Nanobody design against a bacterial EthD domain protein

The target is a bacterial EthD domain-containing protein, possibly one domain of a longer chain. Its site combines a helical face, including Thr22, Asp23, Thr24, Leu26, Pro27, Ile28, Gln30 and Ala31, with a neighbouring strand.

Target sequence: MHTLMVLYGQPTDPEAFRRYYTDTHLPIAQALPGAKNLRYTLNLQGPEGAAPFIAKFEADFDSAEAMGAALASPEGEAAKADTANFATGGLEILHYAS

Starting nanobody: QVQLVETGGGLVQPGGSLKLSCAASGSIRKIFVMGWYRQAPGKQRELVATMNENGNELSEDSVKGRFTISRDNAKNTVYLQMNSLKPEDTAVYYCNAIRLDRGIENYWGQGTQVTVSS

The two are predicted to dock like this:
Amino acid sequence: MHTLMVLYGQPTDPEAFRRYYTDTHLPIAQALPGAKNLRYTLNLQGPEGAAPFIAKFEADFDSAEAMGAALASPEGEAAKADTANFATGGLEILHYAS
Amino acid sequence: QVQLVETGGGLVQPGGSLKLSCAASGSIRKIFVMGWYRQAPGKQRELVATMNENGNELSEDSVKGRFTISRDNAKNTVYLQMNSLKPEDTAVYYCNAIRLDRGIENYWGQGTQVTVSS
Repeated sequence: MHTLMVLYGQPTDPEAFRRYYTDTHLPIAQALPGAKNLRYTLNLQGPEGAAPFIAKFEADFDSAEAMGAALASPEGEAAKADTANFATGGLEILHYAS
Repeated sequence: QVQLVETGGGLVQPGGSLKLSCAASGSIRKIFVMGWYRQAPGKQRELVATMNENGNELSEDSVKGRFTISRDNAKNTVYLQMNSLKPEDTAVYYCNAIRLDRGIENYWGQGTQVTVSS
């Protein structure tokens, strides 16, 4: 198993981020081929209440190769391109063996 | 152009069940993701459950184990089986469909009311 993780930085408009992410981006991310056990949160917290990130997305794949193929697919490219519509605080794409 | 028609909403007692149905009509092109959202009075619309064409699903934690999404690709239809309904599930439930083959096309139904009350 291999896990994709995306962390989204604090945006200029958190309410707009949460609405767009839920209504539009998550369904687009759902289209990733081979993605399993999709999960997310919009409620990240730091030890002092504030966090450097607003949201986390994770998905599992059978292998790192399967994850790479998904990200390079038309569906993966569409998901990456869509981040320009809401991710004003940027994002970090991470992955790990799971 | 895709049209989405929801059916199956209604009034039900706590602990009861409902099955929602949403059929997509219009374009023959591939619908990548179909699913359900809900909006309770005074709240933002939230994701309930979505499913891609290959059966991969995403659902909100509060409905896991109670709601089951399914999809009939031949009929371009998505279903939501809602069991163990609670008053907190009271909302308008909206069908959603996403196509990606010519850019992002996001379609919404008009919604069906689900009311859970004794």

Numbering is sequential along each chain, with no antibody scheme applied. Every structure and binding outcome here is a computational prediction, not a measurement. Each variant edits the nanobody and is compared with the baseline, the best design so far.

With leucine in place of Val33 and isoleucine in place of Leu58, the first variant is a poorer predicted binder. In the baseline, Val33 in CDR1 rests on the target's Pro27, Gln30 and Ala31, and Leu58 in CDR2 on its Leu26, Leu38 and Tyr40. Both edits preserve hydrophobicity, so shape may be the problem, but no reliable pose emerges to show it.

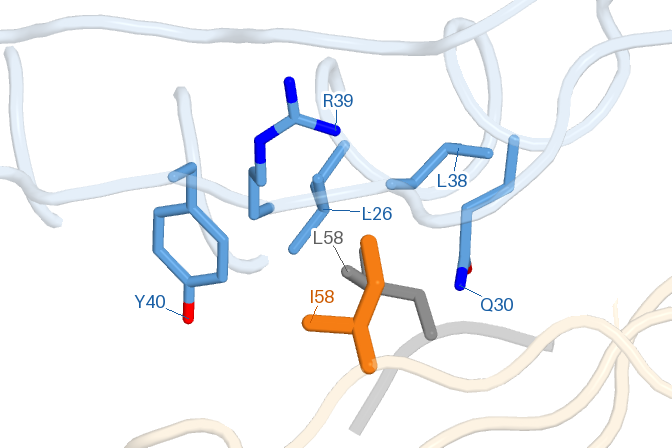
Isoleucine (orange) in place of Leu58 (gray), with target Leu26, Leu38 and Tyr40 in blue. Throughout, dashed lines are the polar contacts of just the one model drawn; the description keeps to bonds found in a majority of the models.

Leucine in place of Val33, now with phenylalanine in place of Asn56, is predicted to destabilize the complex. The pose is again uncertain. Leucine may crowd the target helix, while phenylalanine lacks the polar side chain of Asn56, a CDR2 residue that hydrogen-bonds with the target's Gln30 and Ala35.

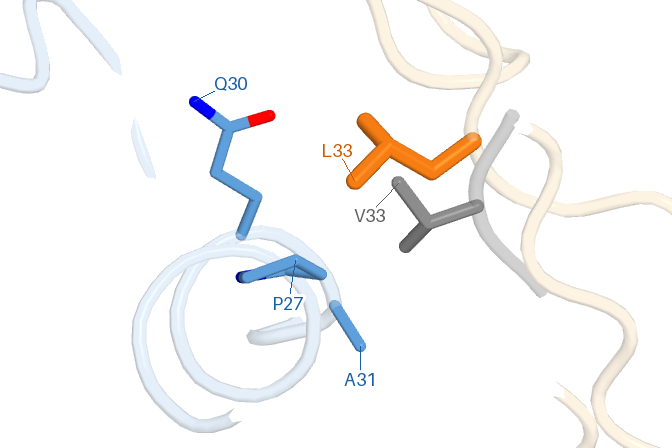
Leucine in place of Val33, beside target Pro27, Gln30 and Ala31.

Predicted affinity decreases with leucine in place of Thr50 and glutamine in place of Asn52. Both original CDR2 residues hydrogen-bond with the target's Gln30. Longer side chains may not fit around it, though the variant cannot be placed with confidence.

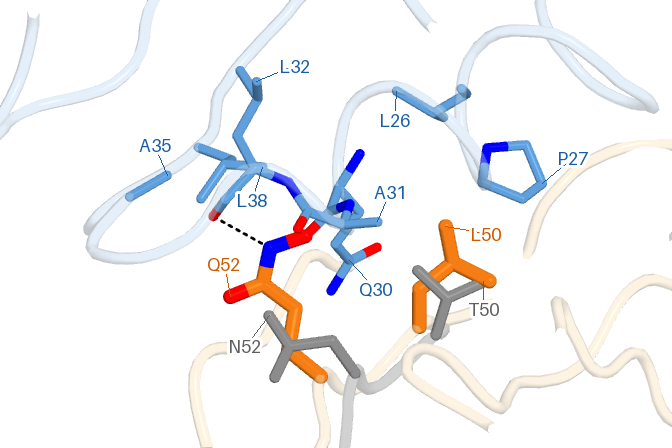
Leucine in place of Thr50 and glutamine in place of Asn52, near target Gln30 and Ala31.

Isoleucine in place of Glu57 and phenylalanine in place of Ile98 give a much better predicted binder. Position 57 only grazes the target before and after. In CDR3, Ile98 lay against the target's Pro27, whereas the phenylalanine also covers Thr24 and Ile28. A flat ring plausibly suits this largely nonpolar patch, although the edits are not separated. This variant becomes the baseline.

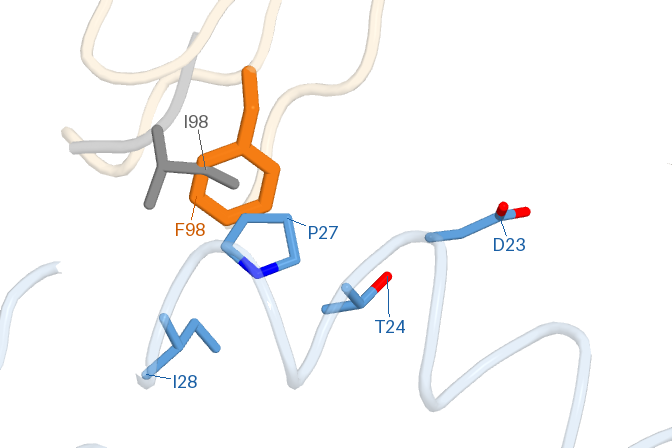
Phenylalanine in place of Ile98, with target Thr24, Pro27 and Ile28.

The next variant has threonine in place of both Asn52 and Asn56, tyrosine in place of Ile104 and lysine in place of Glu105, and is expected to be a stronger binder. Thr52 trades a hydrogen bond for packing on the target's Gln30. Thr56 makes a backbone hydrogen bond with Gln30 and leans on the target's Leu38, where Asn56 had been making little contact. In CDR3, position 104 moves from the target's Thr24 to Ile28, and position 105 has no lasting contact either way. Closer packing may explain the gain, and all four edits carry forward.

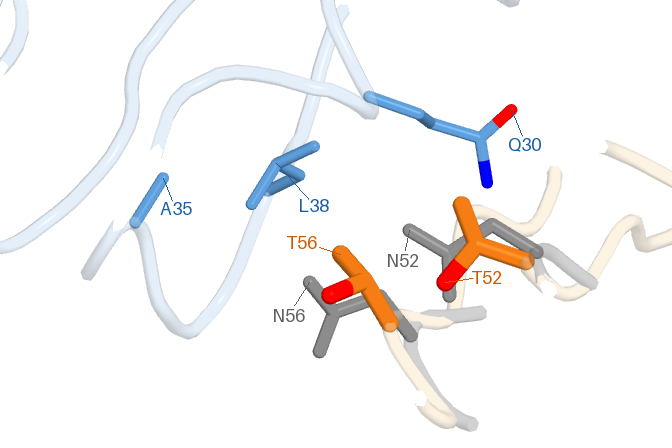
Threonine in place of Asn52 and Asn56, near target Gln30, Ala35 and Leu38.

Glycine in place of Phe32, valine in place of Leu58, tryptophan in place of Phe98 and phenylalanine in place of Tyr104 make predicted affinity decrease sharply. The original residues touch the target's Ala31, Leu38, Pro27 and Ile28, respectively, so the edits disturb packing across the site. Without a dependable pose, none can be singled out.

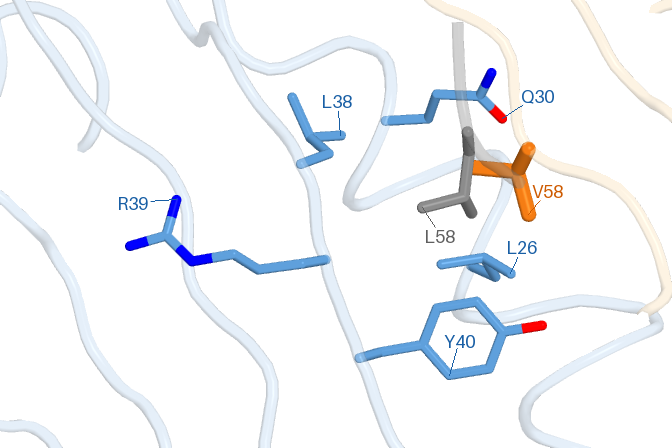
Valine in place of Leu58, with target Leu26, Leu38 and Tyr40.

A variant with phenylalanine in place of both Ile57 and Tyr104 is expected to be a weaker binder. Position 57 remains peripheral, while the ring at 104, lacking its hydroxyl, shifts from the target's Ile28 to Thr24. These small changes do not clearly explain the loss.

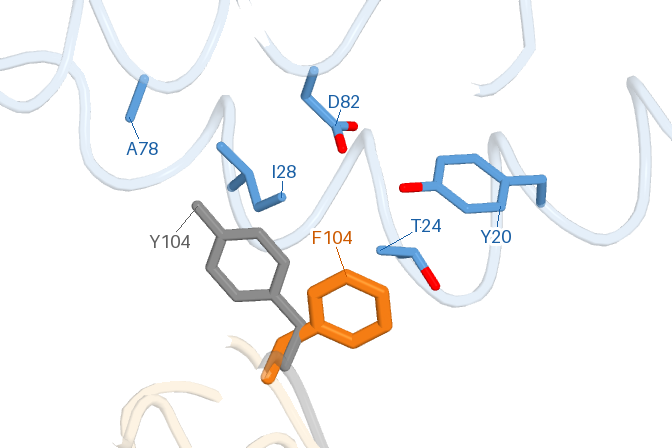
Phenylalanine in place of Tyr104, near target Thr24 and Ile28.

Asparagine in place of Thr56 with leucine in place of Phe98 is predicted to destabilize the complex. Asn56 hydrogen-bonds with the target's Gln30 but leaves Leu38, and Leu98 keeps the target's Pro27 but not Thr24 or Ile28. The lost packing appears to outweigh the added hydrogen bonding.

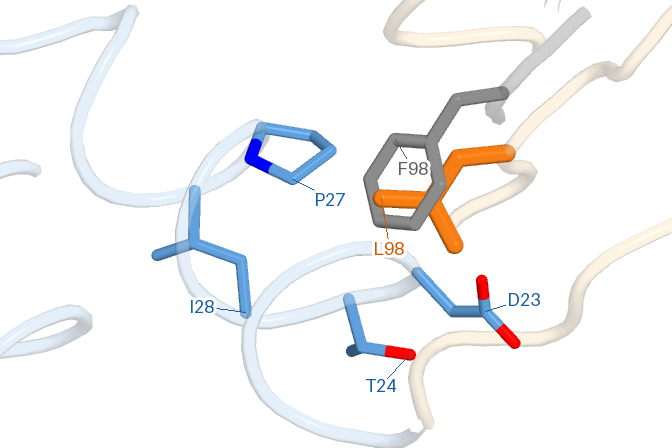
Leucine in place of Phe98, beside target Thr24, Pro27 and Ile28.

Tryptophan in place of Phe98 and threonine in place of Tyr104 yield a far poorer predicted binder. The larger ring stays on the target's Pro27 and Ile28 but loses Thr24, and Thr104 finds no stable contact. CDR3 probably covers the helix less well as a result.

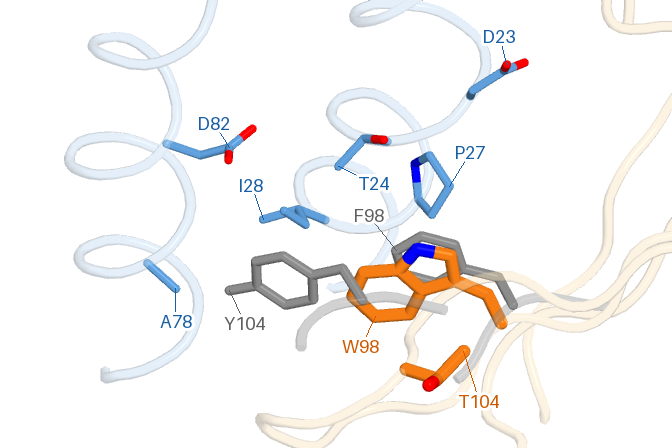
Tryptophan in place of Phe98 and threonine in place of Tyr104, near target Thr24, Pro27 and Ile28.

With serine in place of Thr56 and leucine in place of Phe98, predicted affinity decreases. Serine retains the backbone hydrogen bond with the target's Gln30 but, lacking threonine's methyl group, no longer packs on Leu38. Leu98 reaches the target's Thr24 and Pro27 and again misses Ile28.

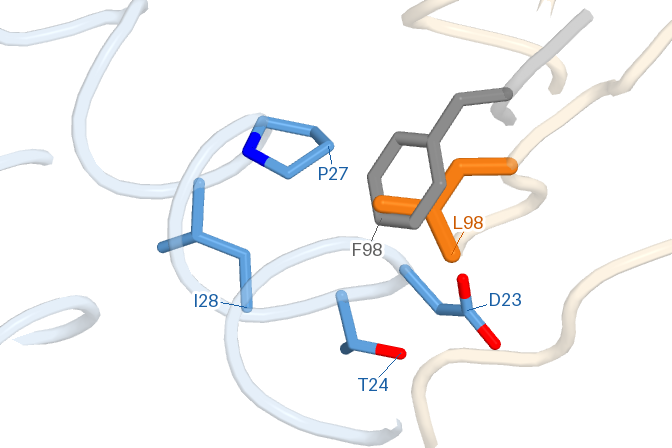
Leucine in place of Phe98, with target Asp23, Thr24, Pro27 and Ile28.

Tyrosine in place of Ile57 plus tryptophan in place of Phe98 is predicted to destabilize the complex substantially. Tyr57 only brushes the target, and Trp98 loses the target's Ile28. The binder's Thr56 and Asn106 also lose their hydrogen bonds with the target's Gln30 and Asp23, suggesting that the added bulk unsettles the wider interface.

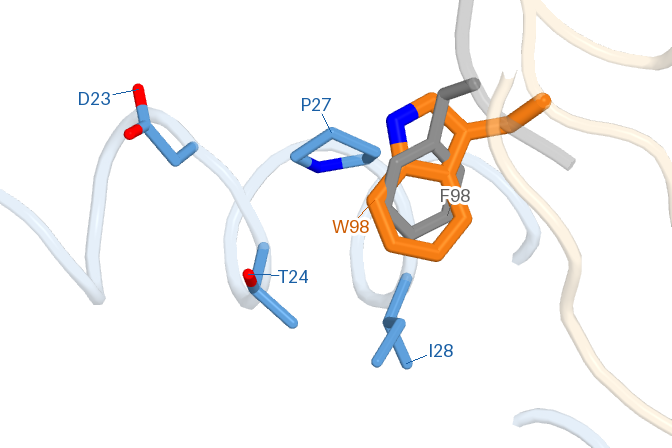
Tryptophan in place of Phe98, beside target Thr24, Pro27 and Ile28.

Serine in place of both Thr50 and Leu58, aspartate in place of Ser59 and isoleucine in place of Phe98 are expected to make a much weaker binder. The edits strip nonpolar surface from residues facing the target's Gln30, Leu38 and Pro27, and put a charge near its Tyr40. Any of this could matter, as the prediction settles on no trustworthy pose.

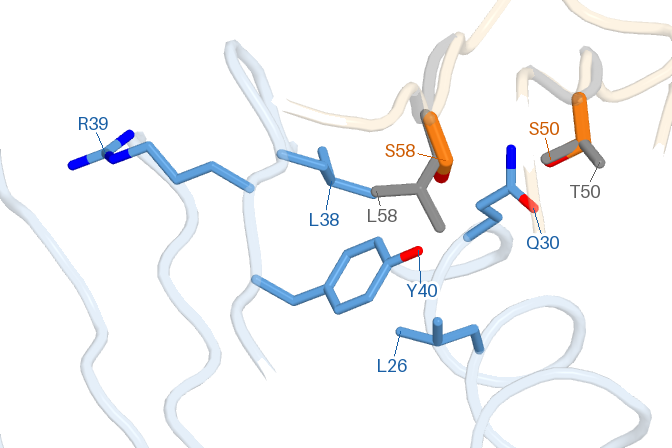
Serine in place of Thr50 and Leu58, overlaid on the baseline pose near target Leu26, Gln30 and Leu38.

Serine in place of Val33 together with proline in place of Tyr104 makes predicted affinity increase greatly. Ser33 gives up the target's Pro27 and just skims Gln30, while Pro104 sits on the target's Thr24 instead of Ile28. Phe98 now packs only on Pro27. Elsewhere, the binder's framework Leu47 gains the target's Leu26 and Tyr40, and its Ser59 now forms backbone hydrogen bonds with the target's Leu38 and Tyr40. The smaller side chains may let the nanobody settle against the strand, with proline perhaps stiffening CDR3. The pair is kept as the new baseline.

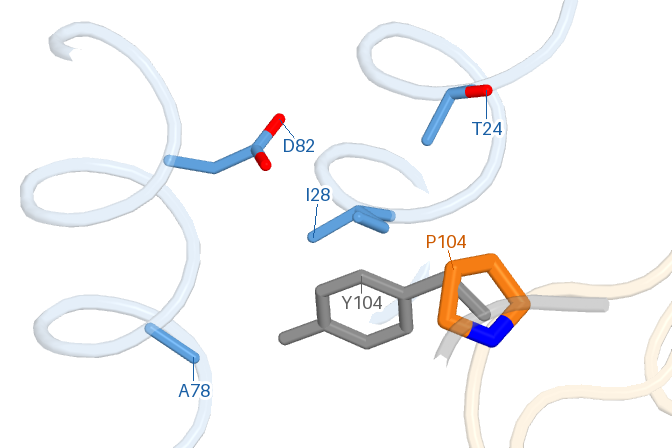
Proline in place of Tyr104, near target Thr24 and Ile28.

A variant carrying isoleucine in place of Thr52, valine in place of Leu58, phenylalanine in place of Ser59 and tyrosine in place of Phe98 is a much poorer predicted binder. The CDR2 edits reshape the segment lying along the target's Gln30, Leu38 and Tyr40, but the pose is too uncertain to reveal a cause.

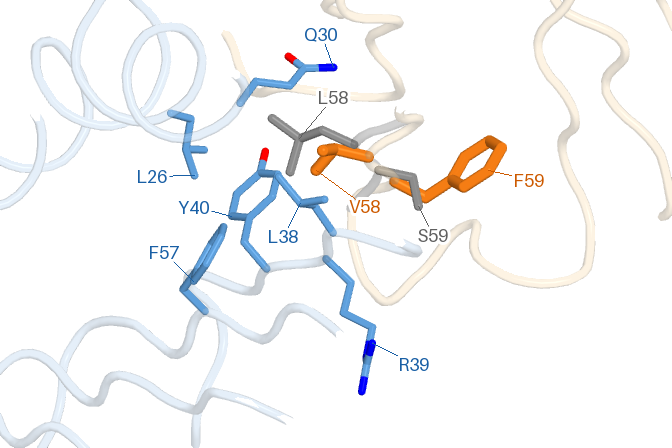
Valine in place of Leu58 and phenylalanine in place of Ser59, overlaid on the baseline pose by target Leu38, Arg39 and Tyr40.

Valine in place of Leu58 and alanine in place of Leu100 are expected to give a weaker binder. The shorter valine keeps the target's Gln30 and Leu38 but falls short of Leu26 and Arg39. Leu100 in CDR3 was hardly touching the target's Ile28, so position 58 is the likelier cause.

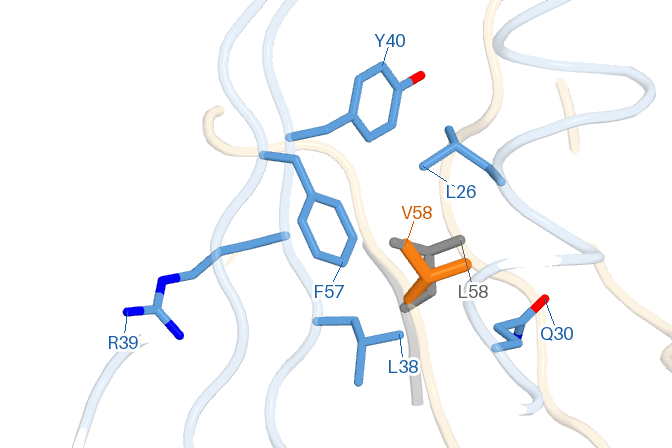
Valine in place of Leu58, with target Leu26, Gln30, Leu38 and Arg39.

Predicted affinity decreases steeply with serine in place of Phe32, phenylalanine in place of Met51, glycine in place of Leu58 and tyrosine in place of Phe98. Ser32 retains little of the packing on the target's Gln30 and Ala31, and Phe51 and Gly58 make no steady contact. Tyr98 spreads over the target's Pro27, Ile28 and Ala31, but the nanobody shifts, breaking framework hydrogen bonds with the target's Thr22 and Glu15. More contact at position 98 apparently cannot compensate.

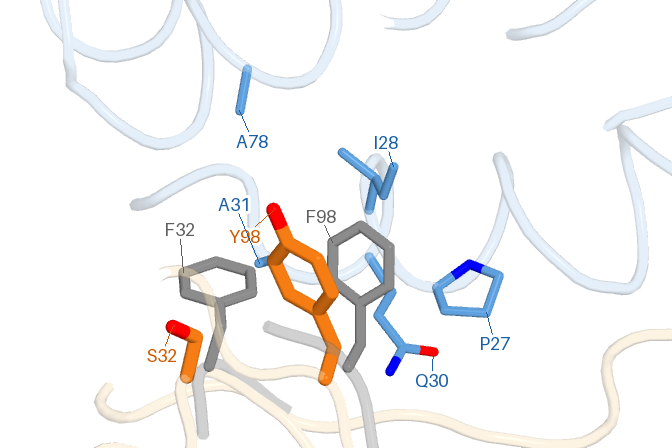
Serine in place of Phe32 and tyrosine in place of Phe98, with the baseline overlaid on the new pose near target Pro27, Ile28 and Ala31.

Histidine in place of Thr56 and tryptophan in place of Ser59 produce a poorer predicted binder. The backbone hydrogen bonds at both positions survive, since they need no particular side chain. His56, however, loses the packing on the target's Leu38, as asparagine and serine did, which may account for the decline.

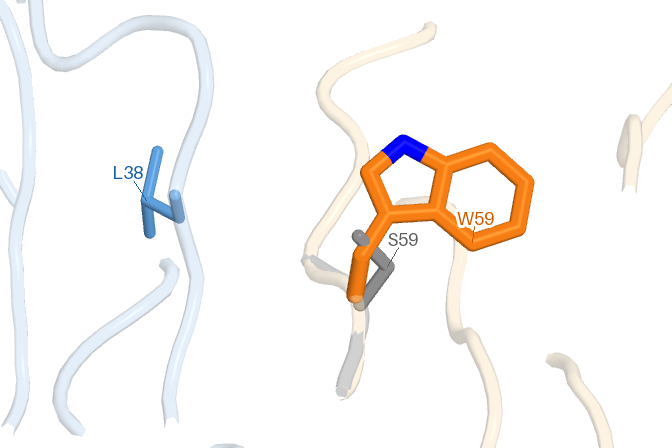
Tryptophan in place of Ser59, beside target Leu38.

Leucine in place of Thr52 and glutamine in place of Leu58 are predicted to destabilize the complex markedly. No convincing pose is found. Leucine may be too large beside the target's Gln30, and glutamine brings a polar amide to the greasy patch at the target's Leu26 and Leu38.

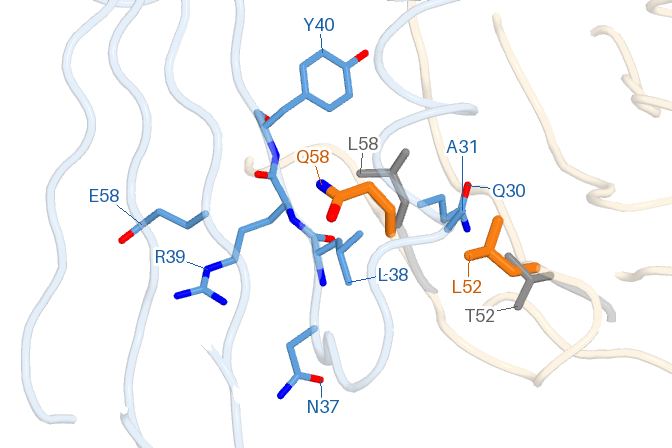
Leucine in place of Thr52 and glutamine in place of Leu58, overlaid on the baseline pose near target Gln30 and Leu38.

With phenylalanine in place of Leu58 and methionine in place of Phe98, the design is expected to be a far weaker binder. Phe58 keeps the target's Leu26 and Leu38 but exchanges Gln30 and Arg39 for Tyr40. Met98 leaves the target's Pro27 for Thr24 and Ile28. The nanobody shifts and its Gln44 loses the target's Glu15, suggesting that hydrophobicity alone does not preserve the fit.

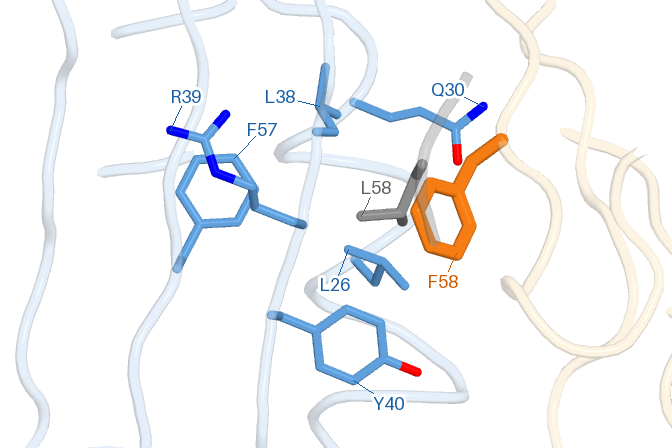
Phenylalanine in place of Leu58, with target Leu26, Gln30, Leu38 and Tyr40.

The best design overall carries Ser33, Thr52, Thr56, Ile57, Phe98, Pro104 and Lys105. It is a far better predicted binder than the start, with a confidently modelled interface.

Final nanobody: QVQLVETGGGLVQPGGSLKLSCAASGSIRKIFSMGWYRQAPGKQRELVATMTENGTILSEDSVKGRFTISRDNAKNTVYLQMNSLKPEDTAVYYCNAFRLDRGPKNYWGQGTQVTVSS

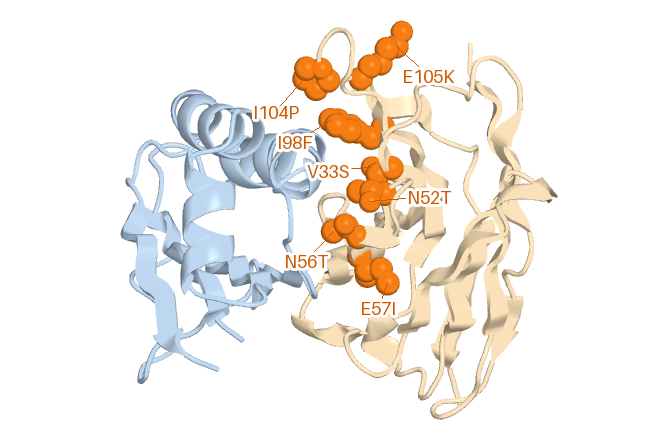
The final complex, with the target pale blue, the binder pale orange and the changed side chains as orange spheres.

The predictions favor a binder that grips both helix and strand. On the strand side they favor Leu58 against the target's Leu26 and Leu38, with the backbone of binder residues 57, 59 and 61 pairing with the target's Leu38 and Tyr40. Around the target's Gln30 they favor compact threonines at 50, 52 and 56, the last also reaching Leu38. On the helix they favor Phe32 over the target's Ala31, Phe98 over Pro27 and Pro104 on Thr24, with a small residue at 33. The framework contributes too, though it was never varied: the binder's Tyr37 and Gln44 hydrogen-bond with the target's Thr22 and Glu15, and its Arg45 and Asp61 form salt bridges with the target's Asp23 and Lys56.

The predictions argue against replacing Leu58 or Phe98, even with similar hydrophobic residues, and against added bulk at 33, 50 or 52. Because every variant combines edits, these preferences are inferred from recurring patterns rather than isolated effects.